User: The target is methylated-DNA--protein-cysteine methyltransferase: MIYTAHYTSPLGGITLASDGIALTGLYFDGETGCPPCDAAHKKDLPVFGEVVKWLDLYFAGKEPDFMPTLNPTGTSFQMSVWAILRAIPFGETTTYGAIAKQLEKDTGRRMSAQAVGGAVGRNPISILIPCHRVIGANGSLTGYAGGLDKKEYLLELEGII

The starting minibinder is: MTEREKKILDILVKKGILKFGYDPDKMSEEELEENMKRLGKFLRENGNTKFEEGGEIFTADEIEDVIIDLHNRLLDVLEERRRKR

A model of the two together, with the target as the first chain:
């Protein structure tokens, strides 16, 4: 069962998705992966209330001191990358290459920045899993599922650029 | 290389995701780079895809593992050639 709620942000509409307990998705309107509105049940869930509080603080330029329960699902590799993304502090960035090196250290498996980029781009919970904090080695923004204008906004909000 | 891994590679070639086969030692540097870009694009756009061929189902995890391993082999060959120049 997929439950949804809507949040209005400075970047436009956001669809929140939940399994009933945890947040499973956060999508900007029109983003690939957003649940169809007729396939999901709109419901007022506790986790949505927590996410709304978190987003209100975040878009006011504040670092929230709590985290809603998240349950992103994907391949084992994707989930390992997303776990690293969750550890990137507010106001800081990393690179695809640095994430690849961390995975090599953790697993002993050789890893390329391009493979990491694939997993970063498949992040189902934008903002709360901060894929916008991952940039190219030359400082380029490279890409973002919601568009580079949104990535730039989020980075400016956090004081990075 | 397992029989399942070979079937996945054959499907990647058949679907046009890979070009020039999948033996990195038979590819030019340009072909290595192109296949690395193609594999990265697939992971970004289709990373949760499964394959079904001949009554067999290949999971997204299996496909991704094969792609990551191949990408690493392409990178190894490319770096070896550049170091020798």
């Amino acid at each position: 069962m997929i439950y949804t709620a809507h949040y209005t942000s400075p970047l436009g509409g956001i669809t929140l998705a939940s399994d009933g307990i945890a947040l499973t998705g956060l999508y900007f309107d029109g983003e690939t992966g957003c649940p169809p509105c007729d396939a999901a049940h709109k419901k007022d869930l506790p986790v949505f209330g927590e996410v709304v509080k978190w987003l209100d603080l975040y878009f006011a330029g504040k670092e929230p001191d709590f985290m809603p329960t998240l349950n992103p699902t994907g391949t084992s590799f994707q989930m390992s990358v997303w776990a690293i993304l969750r550890a990137i502090p507010f106001g800081e960035t990393t690179t695809y290459g640095a994430i690849a090196k961390q995975l090599e250290k953790d697993t002993g498996r050789r890893m390329s920045a391009q493979a990491v980029g694939g997993a970063v781009g498949r992040n189902p919970i934008s903002i709360l899993i901060p894929c916008h904090r991952v940039i190219g080695a030359n400082g380029s923004l490279t890409g973002y599922a919601g568009g580079l204008d949104k990535k730039e906004y989020l980075l400016e909000l956090e004081g990075i650029i | 290389m397992t029989e399942r891994e070979k079937k996945i590679l054959d499907i990647l070639v058949k679907k046009g995701i890979l070009k020039f086969g999948y033996d990195p030692d038979k590819m030019s540097e340009e072909e290595l780079e192109e296949n690395m870009k193609r594999l990265g694009k697939f992971l970004r756009e289709n990373g949760n895809t499964k394959f079904e061929e001949g009554g067999e189902i290949f999971t997204a995890d299996e496909i991704e593992d094969v792609i990551i391993d191949l990408h690493n082999r392409l990178l190894d060959v490319l770096e070896e050639r550049r170091r020798k120049r």

Reply: All structures and binding effects described here come from computational prediction, not laboratory measurement.

User: What does arginine in place of the binder's Leu75, in helix 3, do?

Reply: The predicted effect is negative. Leu75 only grazes the target's Arg110 and Ser112, and the variant cannot be placed reliably. A positive charge beside Arg110 may be repelled. The starting design remains the reference, the best so far.

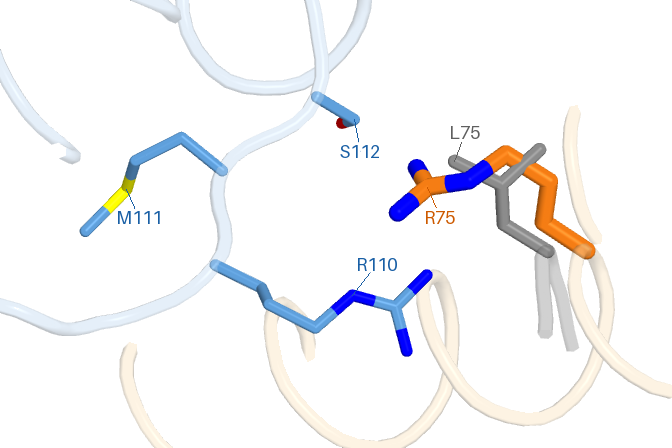
Arginine (orange) in place of Leu75 (gray), with the target's Arg110, Met111 and Ser112 (blue). Each close-up shows one of several predicted models, with close polar atoms joined by dashes; some don't hold up in repeat predictions, and the text doesn't count them.

User: And glutamine in place of Asn72, on the same helix?

Reply: It underperforms in silico and is dropped. Asn72 rests against the target's Arg110 and hydrogen-bonds to its backbone. The variant's pose is uncertain, but glutamine's extra methylene may push the amide beyond that partner.

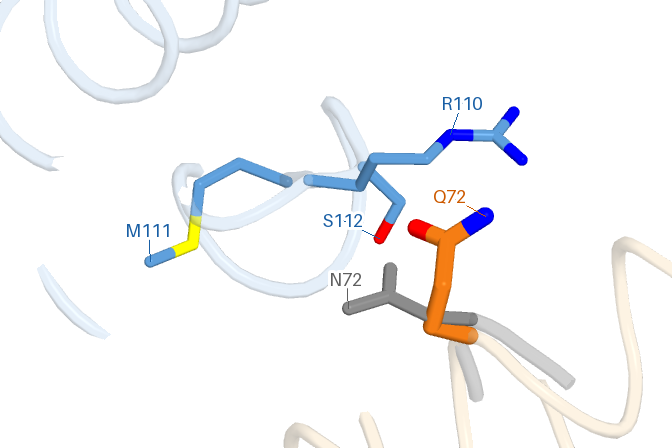
Glutamine in place of Asn72, with the target's Arg110, Met111 and Ser112.

User: What about asparagine in place of Asp69, also in helix 3?

Reply: Predicted binding is about the same, so the reference stands. A salt bridge to the target's Arg109 becomes a hydrogen bond, suggesting that this charge is dispensable.

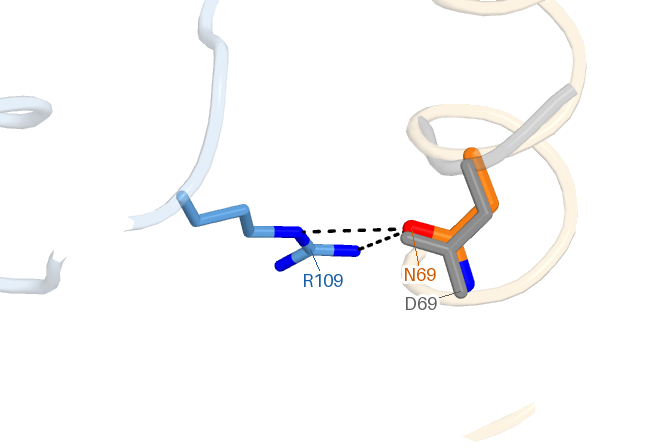
Asparagine in place of Asp69, with the target's Arg109.

User: Next door, how does valine in place of Ile68 fare?

Reply: It brings a large predicted loss. Ile68 nestles against the target's Phe77, Arg109 and Met111, whereas the valine variant finds no convincing placement. Valine is one carbon smaller and probably underfills this largely nonpolar patch, so isoleucine stays.

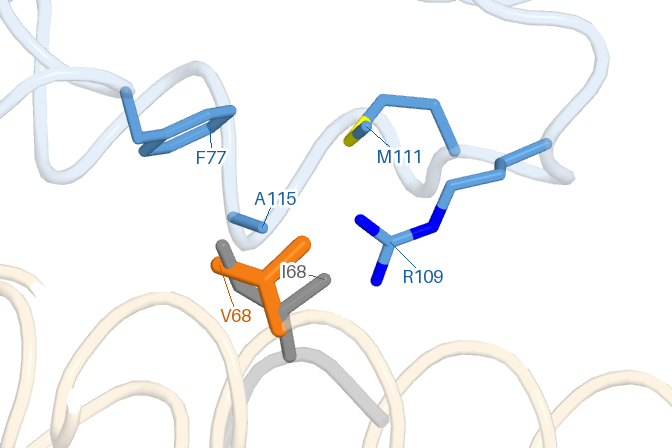
Valine in place of Ile68, with the target's Phe77, Arg109, Met111 and Ala115.

User: What happens with proline in place of Lys50, in a binder loop?

Reply: It outperforms the reference in silico and is carried forward. Neither residue keeps contact with the target, though a backbone hydrogen bond to the target's Arg122 shifts from the binder's Glu45 to Asn46. Proline restricts backbone motion and may steady the loop.

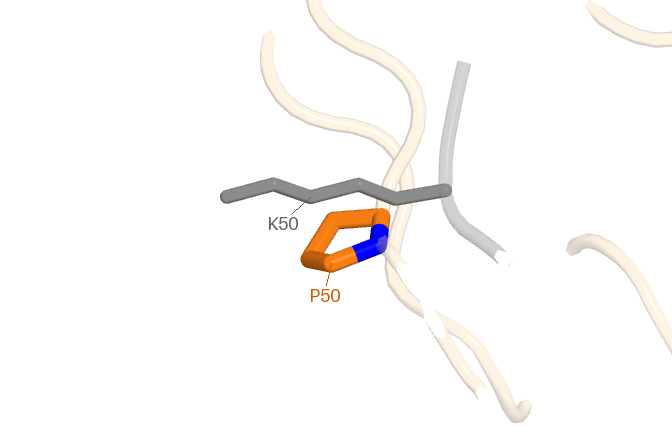
Proline in place of Lys50, with no target residue close enough to show.

User: This step puts lysine in place of both Glu52, in strand 1, and Asp61, in helix 3. What follows?

Reply: The modelled interaction gets much weaker, and neither is kept. Glu52 has no lasting target contact, while Asp61 lies against the target's Thr75 and hydrogen-bonds to Ser76's side chain and backbone. The variant has no dependable pose. Losing those bonds is a plausible cause, but this step cannot separate the substitutions.

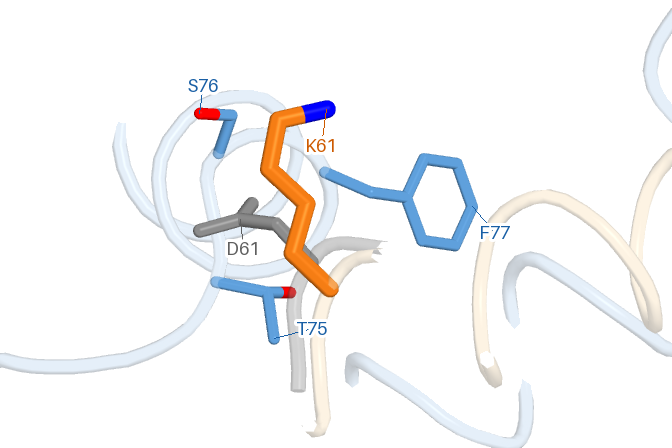
Lysine in place of Asp61, with the target's Thr75, Ser76 and Phe77.

User: And serine in place of His71, in helix 3?

Reply: That is expected to reduce affinity, so histidine stays. His71 hydrogen-bonds to the target's Ser112 and Gln114 and leans on the latter, while the shorter serine merely brushes Ser112. New contacts from the binder's Leu43 to the target's Gly118, and from Asn72 to the target's Met111 and Ser112, apparently fail to compensate.

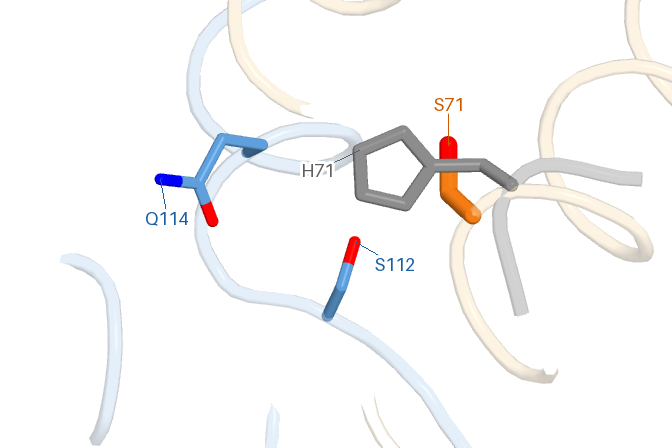
Serine in place of His71, with the target's Ser112 and Gln114.

User: What does lysine in place of Ile68 do?

Reply: The predicted effect is strongly negative, and it is discarded. No trustworthy pose emerges. Lysine would bring a positive charge to where isoleucine meets the target's Phe77, Met111 and Arg109, probably suiting neither the nonpolar side chains nor the arginine.

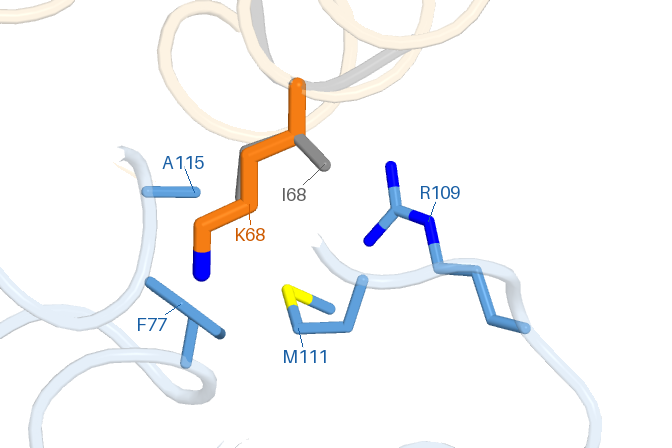
Lysine in place of Ile68, overlaid on the reference pose, with the target's Phe77, Arg109, Met111 and Ala115.

User: How about aspartate in place of the binder's loop residue Asn46?

Reply: The modelled interaction is essentially unchanged, and Asn46 is retained. Aspartate only skims the target's Arg122, but the backbone hydrogen bond returns to the binder's Glu45, which may even things out.

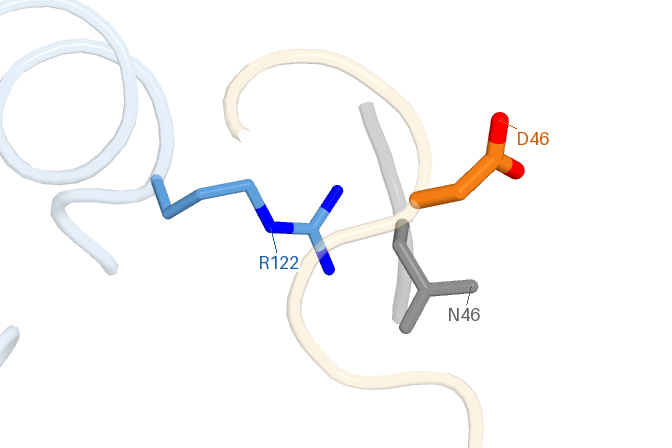
Aspartate in place of Asn46, with the target's Arg122.

User: And leucine in place of Phe42, in helix 2?

Reply: This is a predicted loss, so phenylalanine remains. Neither residue consistently touches the target, leaving the result unexplained by contacts. The ring might support the binder's own fold.

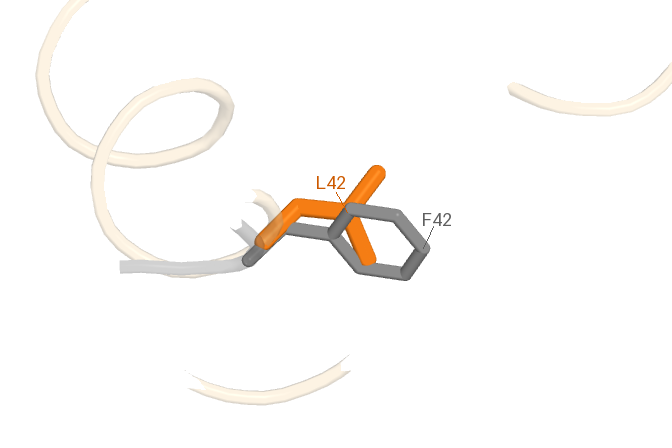
Leucine in place of Phe42, with no target residue close enough to show.

User: On that helix, what about valine in place of Gly40?

Reply: It is expected to enhance affinity and joins Pro50 in the reference. Glycine has no stable contact, whereas valine presses against the target's Gln114. The binder's His71 loses its hydrogen bond to Gln114, and Leu75 settles against the target's Arg110. The added packing seems to outweigh the lost bond.

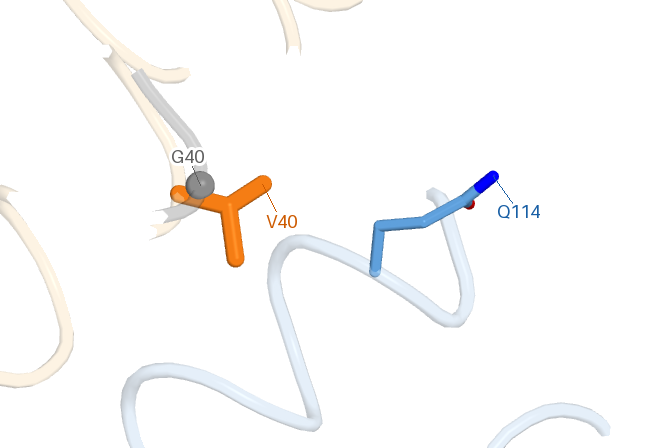
Valine in place of Gly40, with the target's Gln114.

User: What comes of glutamate in place of Asp69?

Reply: The predicted effect is neutral, and aspartate stays. The salt bridge to the target's Arg109 dwindles to a glancing touch. As with asparagine, losing it appears to cost little.

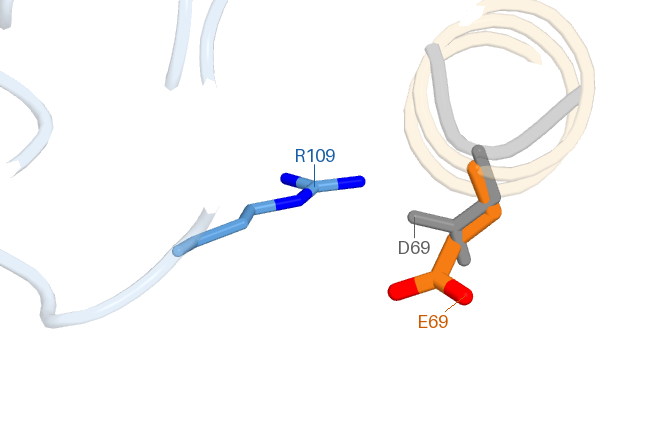
Glutamate in place of Asp69, with the target's Arg109.

User: What about lysine in place of Asp61 alone?

Reply: It underperforms severely in silico and is rejected. The variant cannot be positioned with confidence, and lysine cannot accept hydrogen bonds from the target's Ser76 as aspartate can. This substitution could therefore account for the earlier paired loss.

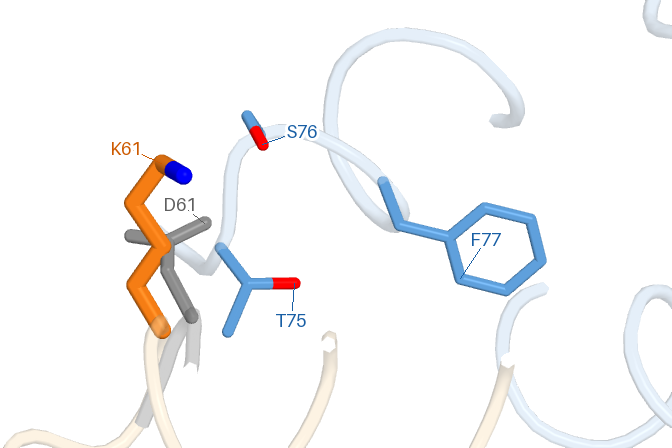
Lysine in place of Asp61, with the target's Thr75, Ser76 and Phe77.

User: And threonine in place of Asp61?

Reply: The predicted loss is large, so Asp61 stays. Threonine still bonds to the backbone of the target's Ser76, but loses the bond to its side chain and the packing against Thr75. Together with lysine, this suggests that the site needs aspartate's particular shape and charge.

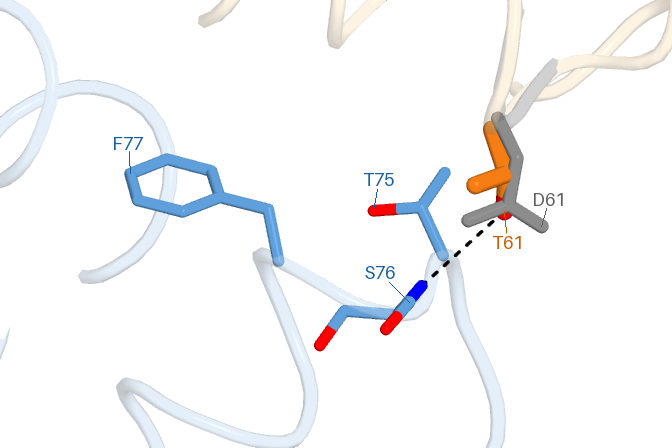
Threonine in place of Asp61, with the target's Thr75, Ser76 and Phe77.

User: This step combines alanine in place of Thr49, in a loop, with glutamate in place of Arg82, in helix 3. How does it fare?

Reply: The modelled interaction gets stronger, and both enter the reference. Neither position holds a target contact before or after, so contacts do not explain the gain, and neither substitution can be credited alone.

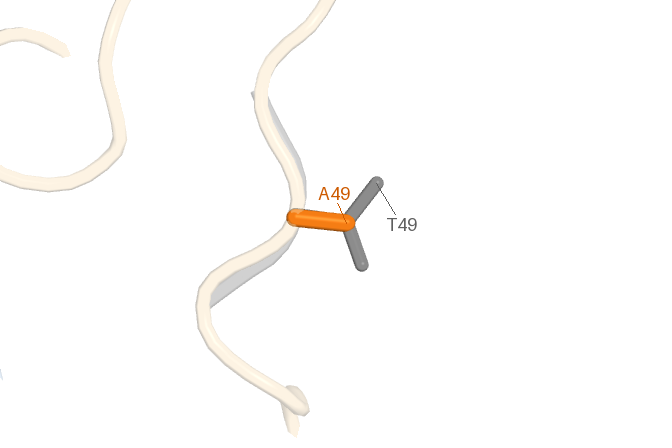
Alanine in place of Thr49, with no target residue close enough to show.

User: Which design is best overall, and what does this target want?

Reply: The best carries Val40, Ala49, Pro50 and Glu82, and far outperforms the start in silico: MTEREKKILDILVKKGILKFGYDPDKMSEEELEENMKRLVKFLRENGNAPFEEGGEIFTADEIEDVIIDLHNRLLDVLEERERKR

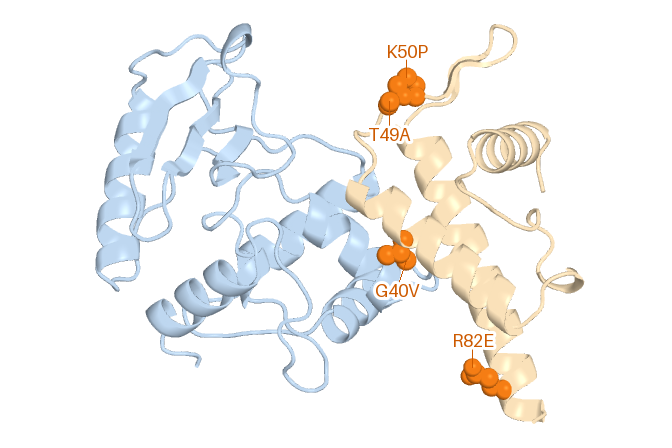
The final complex, with the target pale blue, the binder pale orange and the substituted side chains as orange spheres.

The predictions favor an interface carried by helix 3, especially aspartate at 61 for the target's Thr75 and Ser76, and isoleucine at 68 for the patch around its Phe77. They also prefer asparagine's short amide at 72 and histidine's reach at 71. The binder's Asp65, Asp76 and Glu79 pair with the target's Arg109 and Arg110, though no step tests them, while position 69 tolerates asparagine or glutamate.

Elsewhere, they favor valine at 40 against the target's Gln114 and, away from direct contact, Phe42, Pro50, and Ala49 together with Glu82. They disfavor positive charges at 61, 68 and 75, threonine at 61, a longer amide at 72, and smaller side chains at 42, 68 and 71.